Substitutions in a minibinder against H/ACA ribonucleoprotein complex subunit 2

The target was H/ACA ribonucleoprotein complex subunit 2 from flowering plants (Mesangiospermae), possibly a single domain of the protein.

Target sequence: MTLKKGANEATKTLNRGISEFVVMAADAEPLEILLHLPLLAEDKNVPYVFVPSKQALGRACGVTRPVIACSVTSNEASQLKSQIQQLKDAIEKLLI

Starting minibinder, 64 residues: PTEALKKARSLLKIVIEAAKKPLKKIKKSSGSDDSDDEADELKEIITFLSKILKEIEEEILERQ

Here is the predicted structure of the unmutated complex.
Amino acid sequence: MTLKKGANEATKTLNRGISEFVVMAADAEPLEILLHLPLLAEDKNVPYVFVPSKQALGRACGVTRPVIACSVTSNEASQLKSQIQQLKDAIEKLLI
Amino acid sequence: PTEALKKARSLLKIVIEAAKKPLKKIKKSSGSDDSDDEADELKEIITFLSKILKEIEEEILERQ
Repeated sequence: MTLKKGANEATKTLNRGISEFVVMAADAEPLEILLHLPLLAEDKNVPYVFVPSKQALGRACGVTRPVIACSVTSNEASQLKSQIQQLKDAIEKLLI
Repeated sequence: PTEALKKARSLLKIVIEAAKKPLKKIKKSSGSDDSDDEADELKEIITFLSKILKEIEEEILERQ
């Protein structure tokens, strides 16, 4: 299970179907990212959340630069698959 | 917007708690180099999610 940092990496992981969870910054630039990534995540059935600041997301990712999007990815050896499924189930119930 | 933040808070709490169980399993099976790599990656994820949860909780308080 790996943290991919950046909008390009998040997009790639969503397109490849390996993303389990996406975090985006609500103040992201360009605004097109805020339109594109949520729609792509919904199309792929991937849960996502927003944080208020790209600086805060960057600090959470362990980098000194702002980060506008992150993707938590799974690999085939992940031991979190059942927990990720519980998360997906919970998100589907909360989206109503 | 505050309701969306509360949803994110609830989801993150669930994911963080769920991530702690496999971390304990990996540590219990310690002695393998593969286990160290998985434990480090899982620790990074837990740390990341905990910081995100903290930011969301602070934003909720500011909006109250």

The site comprised largely nonpolar target strands bearing Phe21, Val23, Val49, Val51 and Val72, beside a helix bearing Ala56, Leu57 and Ala60. Its polar residues included Thr2, Glu20 and Asn75. All structures and binding outcomes here were model outputs, and none was measured. Each variant was made from the current lead, the best design at that point, and compared with it. Substituted residues always belonged to the binder.

1. Val15Phe changed the first helix of the starting design, which had no reliable bound pose from which to read the valine's contacts. The substitution was predicted to be beneficial, and the variant became the current lead. Phe15 lay against target Met1, Phe21, Leu87 and Ile91. The larger ring probably reached this hydrophobic patch well enough to anchor the helix.

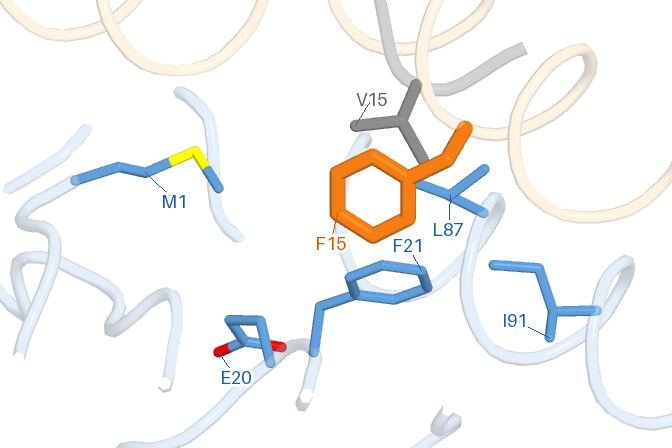
Val15Phe, with the old side chain in gray, the new one in orange, and target Met1, Glu20, Phe21, Leu87 and Ile91 in blue. In every panel, a dashed line is a polar contact in that particular model; the text counts only contacts that most of the models share.

2. Phe15Trp + Glu41Phe + Glu55Arg enlarged that ring and replaced two glutamates of the second helix. Glu41 had grazed target Met1, while Glu55 had touched target Ala56 and formed a salt bridge with Arg59. The set was predicted to be strongly deleterious. The binder could no longer be placed reliably, leaving crowding by tryptophan or repulsion from target Arg59 as conjectures.

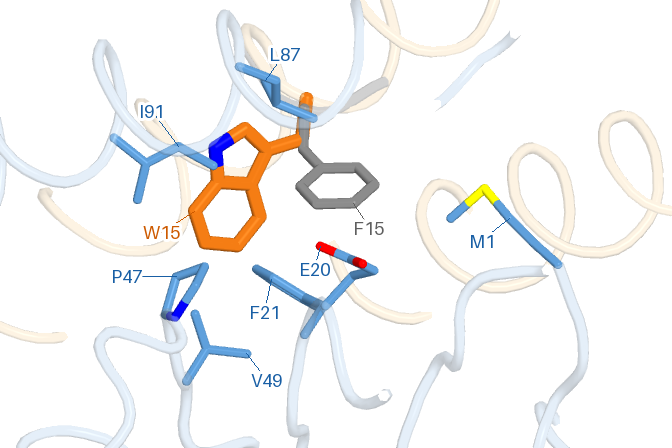
Phe15Trp, superposed on the earlier design's pose, with target Met1, Phe21, Leu87 and Ile91.

3. Ser30Gly + Glu41Val + Glu55Asp changed the same glutamates and a loop serine without lasting target contact. Marked destabilization of the complex was predicted, and no dependable pose emerged. The shorter aspartate may have reached target Arg59 poorly, but its effect was not isolated.

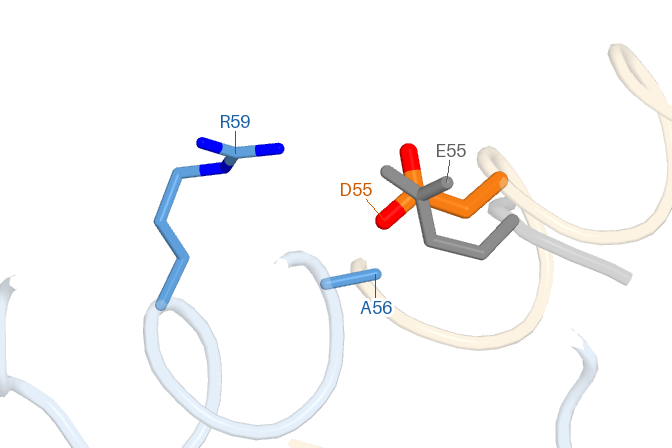
Glu55Asp beside target Ala56 and Arg59.

4. Leu11Ile altered a first-helix residue that had rested on target Phe21, Pro47, Val49 and Ile91. It was predicted to be neutral and was not kept. Isoleucine retained only Phe21 and Ile91, suggesting that the leucine's other contacts had added little.

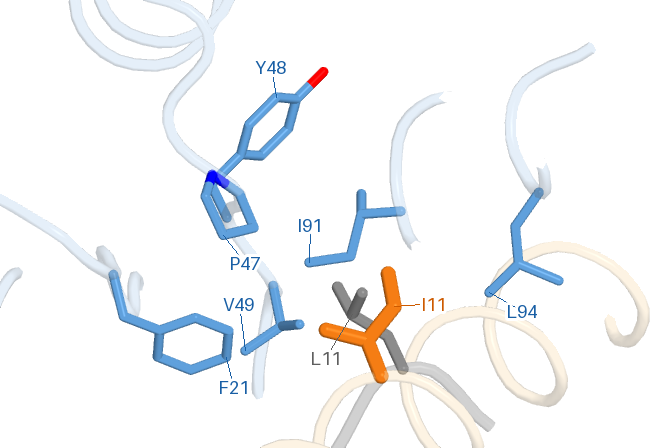
Leu11Ile among target Phe21, Pro47, Val49 and Ile91.

5. Pro22Phe + Ile52Val + Glu55Ile involved both helices. On the target, Pro22 had touched Leu80 and Gln83; Ile52 had covered Val23, Val51, Leu57 and Ala60; and Glu55 had met Ala56 and Arg59. Predicted to stabilize the complex, this variant became the current lead. Phe22 met target Gln79 and Leu80, Val52 kept only Val23, and Ile55 spread over Val51, Pro52 and Ala56. Nonpolar packing may have outweighed the lost salt bridge, or removing proline may have steadied the first helix.

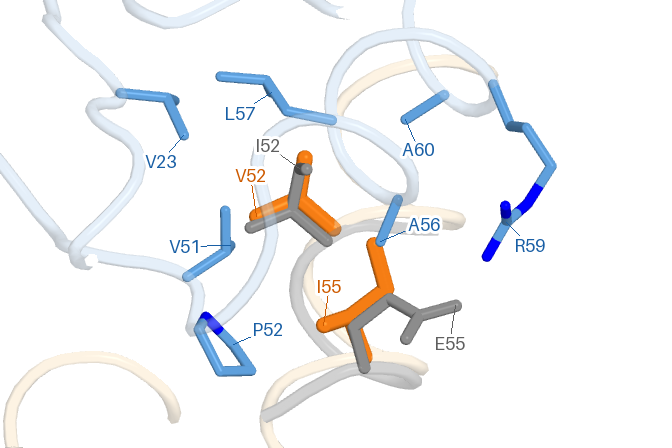
Ile52Val + Glu55Ile with target Val23, Val51, Pro52, Ala56 and Arg59.

6. In Ala8Met + Phe15Met + Glu41Gln, the alanine had contacted target Val49, the phenylalanine Met1 and Phe21, and the glutamate, faintly, Met1, Thr2 and Asn75. The combination was predicted to be deleterious. With no trustworthy pose, contacts could not explain the result, although loss of the aromatic ring was a plausible contributor.

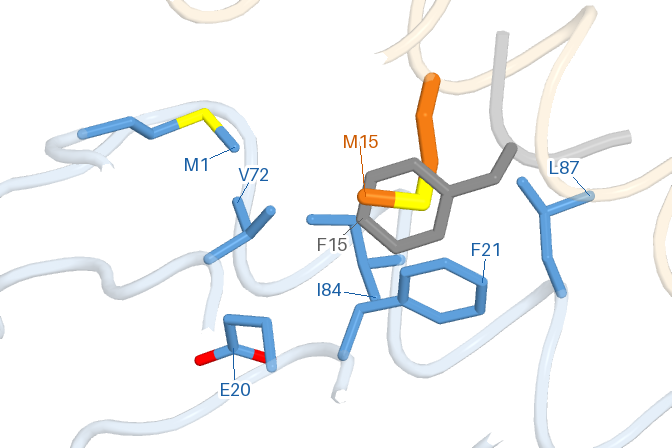
Phe15Met near target Met1, Glu20, Phe21 and Leu87.

7. Glu41Phe alone replaced the glutamate that had skimmed target Met1, Thr2 and Asn75. It was predicted to destabilize the complex. The pose shifted, with Phe41 settling against target Met1, Ser74, Leu80 and Ile84, while binder Phe15 exchanged target Met1 for Ile91 and binder Phe22 left Gln79. Accommodating the ring apparently cost more than its new packing returned.

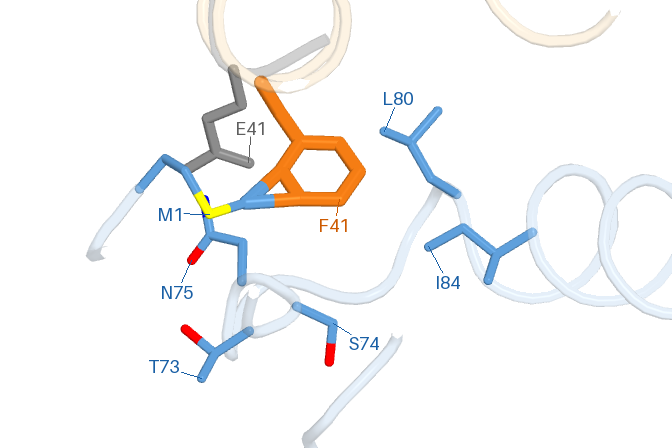
Glu41Phe, with the old binder superposed on the new pose, near target Met1, Ser74, Leu80 and Ile84.

8. Leu11Tyr placed an aromatic ring where leucine had touched target Phe21, Pro47 and Ile91. The predicted effect was neutral, so the current lead stood. Tyrosine kept the same partners, and gains elsewhere, such as binder Phe48 on target Val72, may have offset losses, such as binder Phe15 on target Phe21.

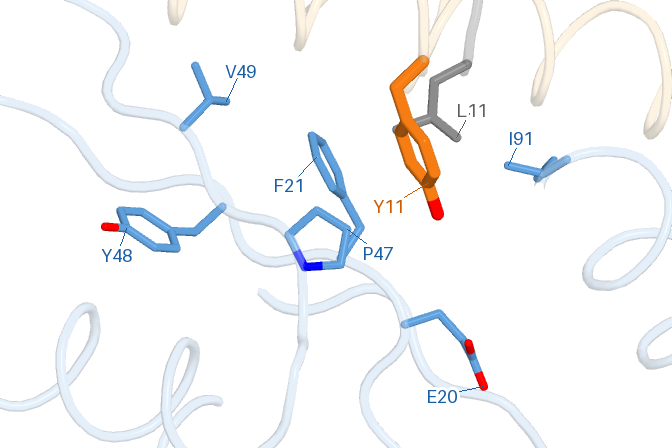
Leu11Tyr with target Phe21, Pro47 and Ile91.

9. Glu41Leu put an aliphatic side chain in place of the acid lying loosely against target Met1, Thr2 and Asn75. This was predicted to be deleterious. Leucine brushed only Met1 and Thr2. Together with variant 7, this suggested that the partly polar edge of the site suited glutamate better than a hydrophobic group.

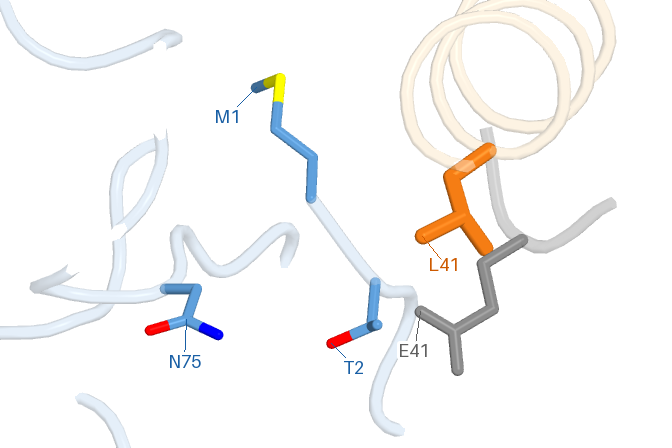
Glu41Leu beside target Met1, Thr2 and Asn75.

10. Lys7Ile + Leu11Ser + Ala18Glu ran along the first helix. Lys7 and Ala18 had just reached target Leu95 and Gln83, respectively, whereas Leu11 had sat on Phe21, Pro47 and Ile91. The complex was predicted to be destabilized. The new residues made only glancing contacts, and binder Phe15 lost target Phe21. Serine was perhaps too small to cover this surface, though the other substitutions could have contributed.

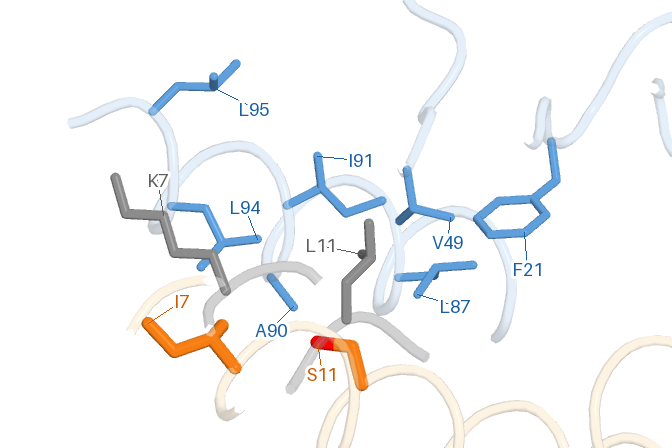
Leu11Ser + Lys7Ile with target Phe21, Leu87, Ile91, Leu94 and Leu95.

11. Ile14Leu + Phe15Asn + Phe22Met replaced residues that had contacted, in order, target Leu87, Met1 and Phe21, and Gln79 and Leu80. A deleterious effect was predicted. Leu14 had no persistent partner, Asn15 scarcely reached target Phe21, and Met22 moved to target Met1. Thinner hydrophobic packing along the first helix was the likely cause.

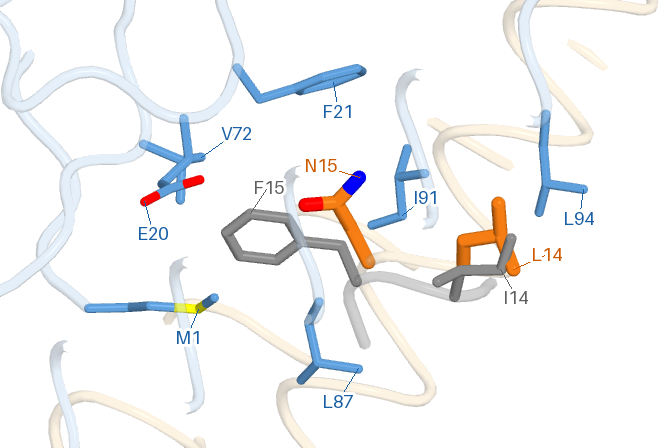
Phe15Asn + Ile14Leu with target Met1, Phe21, Leu87 and Ile91.

12. Leu5Tyr + Gly31Pro + Ile45Lys changed two residues without regular target contact and an isoleucine that had lain on target Met1, Thr2, Leu3 and Val72. The variant was predicted to stabilize the complex greatly and became the current lead. Lys45 still touched target Thr2 and Val72, adding a salt bridge to Glu20 and a hydrogen bond to the Thr73 backbone. Binder Tyr5 reached target Pro52, binder Glu44 gained a hydrogen bond to target Thr2, and Pro31 stayed clear in the loop. Lysine plausibly suited its position by pairing a nonpolar stem with a charged tip, but its share of the gain was not isolated.

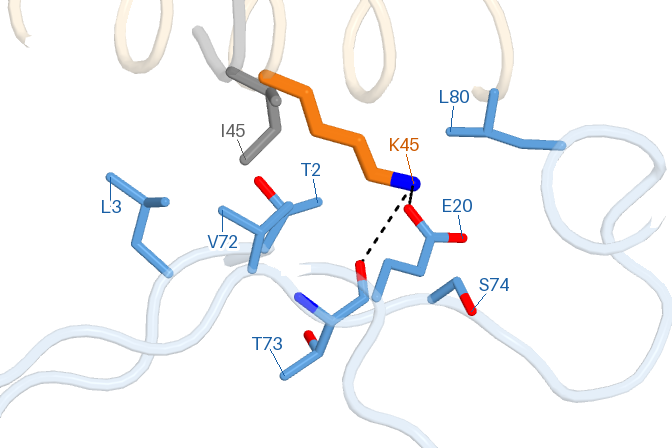
Ile45Lys among target Thr2, Glu20, Val72 and Thr73.

13. Ile26Arg + Glu41Asp + Leu49Phe altered an isoleucine with no consistent partner, a glutamate on target Thr2 and a leucine on target Phe21. The set was predicted to be deleterious. Asp41 kept Thr2 and Phe49 added target Val72, but binder Glu44 lost its hydrogen bond and binder Val52 left target Val23. Either loss could have mattered.

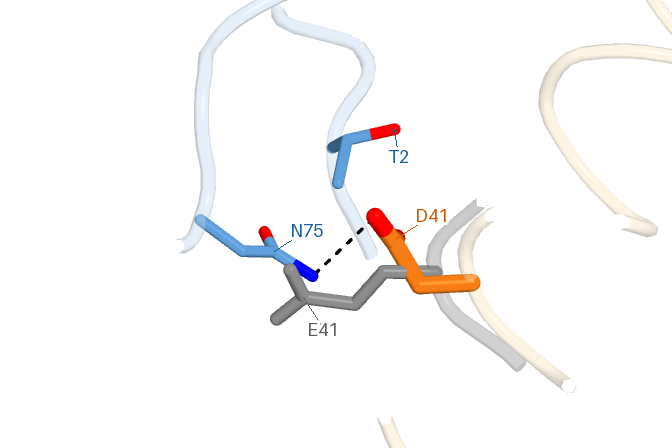
Glu41Asp beside target Thr2 and Asn75.

14. In Leu11Arg + Phe22Arg + Ala39Ile, the leucine had touched target Phe21, Pro47 and Ile91, the phenylalanine Gln79, and the alanine nothing steadily. These substitutions were predicted to be beneficial together, and all entered the current lead. Arg11 lay along target Val49 and hydrogen-bonded to the Tyr48 backbone, while Arg22 and Ile39 made no lasting contact. Binder Lys45 lost its bond to target Thr73. The reach and donor groups of Arg11 offered the most visible explanation, although indirect effects of the other two remained possible.

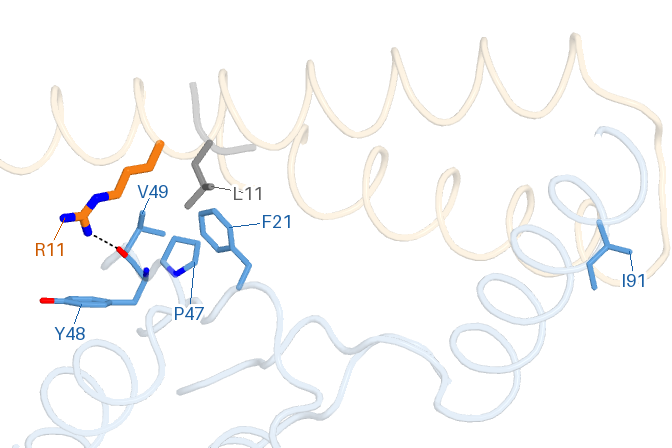
Leu11Arg with target Phe21, Pro47, Tyr48 and Val49.

15. Arg11Glu + Leu12Ile + Glu41Leu replaced that arginine, a leucine on target Phe21, and a glutamate by then hydrogen-bonded to target Asn75. Severe destabilization was predicted. Glu11 only grazed target Pro47, Ile12 kept Phe21, and Leu41 rested on Thr2 and Asn75. Glutamate cannot donate a hydrogen bond to a backbone carbonyl, and a leucine side chain forms none, so lost polar contacts probably contributed. Binder Tyr5 and Ile55 also left target Pro52.

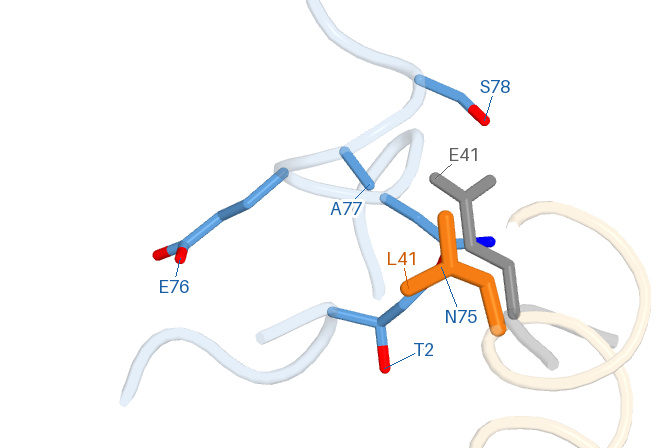
Glu41Leu near target Thr2, Asn75 and Ser78.

16. Glu38His + Glu44Leu + Glu59Ala removed acids from the second helix. Glu38 had lacked a steady partner, Glu44 had hydrogen-bonded to target Thr2, and Glu59 had touched target Pro52. The variant was predicted to be strongly deleterious. His38 remained unengaged and Ala59 kept Pro52, but Leu44 hardly reached Thr2. The missing hydrogen bond was the clearest suspect, alongside the loss of negative charge.

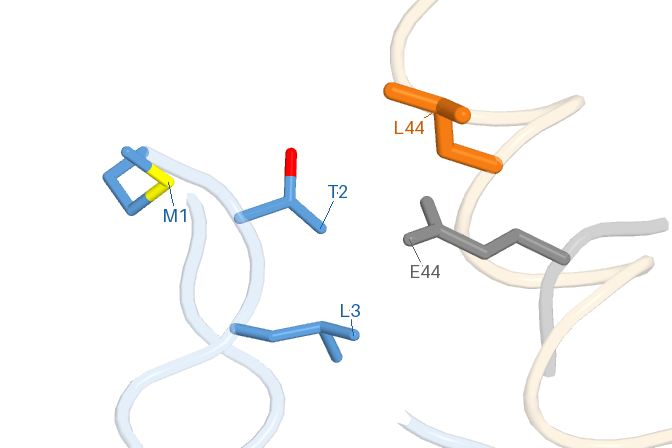
Glu44Leu beside target Met1, Thr2 and Leu3.

17. Leu49Phe, this time alone, enlarged the binder residue resting on target Phe21. It was predicted to destabilize the complex. The ring kept Phe21 and added target Val72, yet binder Val52 lost target Val23, as in variant 13. The extra bulk may have propped the neighboring helical turn away from the strands.

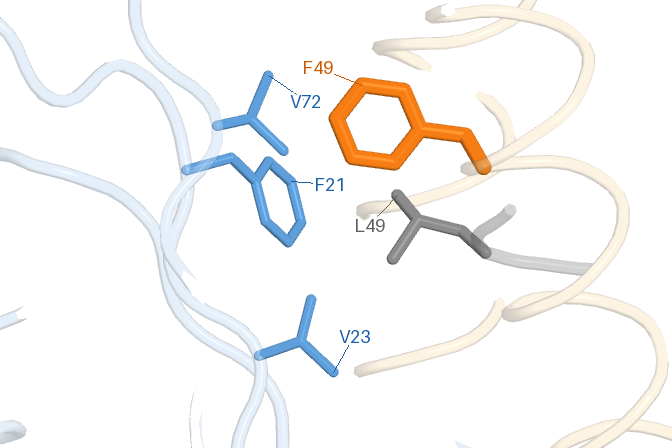
Leu49Phe with target Phe21, Val23 and Val72.

18. Glu38Gln + Glu44Lys + Ile55Thr changed the unengaged glutamate, the glutamate bonded to target Thr2, and the isoleucine covering target Val51, Pro52 and Ala56. A large deleterious effect was predicted, and no credible pose remained to explain it. Charge reversal at binder position 44 and a smaller, polar residue at 55 were both reasonable suspects.

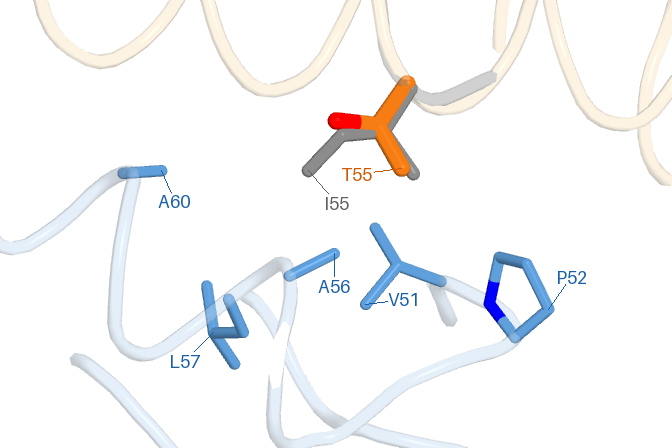
Ile55Thr, superposed on the earlier design's pose, with target Val51, Pro52 and Ala56.

The best design overall was variant 14. It differed from the start by Leu5Tyr + Leu11Arg + Val15Phe + Pro22Arg + Gly31Pro + Ala39Ile + Ile45Lys + Ile52Val + Glu55Ile and was predicted to form a far more stable complex, with a confidently modelled interface.

Final sequence: PTEAYKKARSRLKIFIEAAKKRLKKIKKSSPSDDSDDEIDELKEKITFLSKVLKIIEEEILERQ

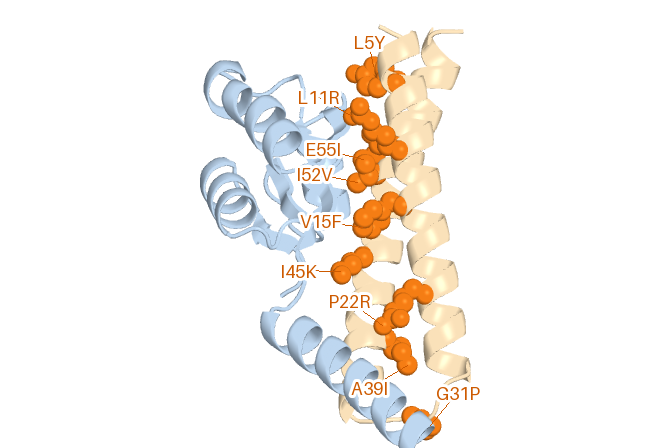
The whole final complex, with the target in pale blue, the binder in pale orange, and side chains that differ from the start as orange spheres.

The predictions favored a hydrophobic binder face bordered by long polar side chains. At its center, binder Phe48, never varied, contacted target Leu3, Val23, Leu57, Ala60, Cys61, Cys70 and Val72. Binder Leu12, Phe15 and Leu49 gathered around target Phe21, with Val15Phe the only substitution predicted to help on its own. Aliphatic residues at binder positions 52, 55 and 56 covered target Val23, Val51, Pro52 and Ala56, and binder Tyr5 also met Pro52.

Around this core, the predictions favored binder Arg11 against the target Tyr48 backbone, Lys45 opposite target Glu20, and glutamates at 41 and 44 for target Asn75 and Thr2. Support for Arg11, Glu44 and Lys45 came only from combined substitutions, and position 11 also tolerated isoleucine and tyrosine.

The clearest things to avoid in the binder, according to the predictions, were hydrophobic residues at 41 and phenylalanine at 49, even where they added contacts. Combined variants also argued, less directly, against replacing Phe15 or Glu44, placing serine or glutamate at 11, or putting a charged or polar residue at 55.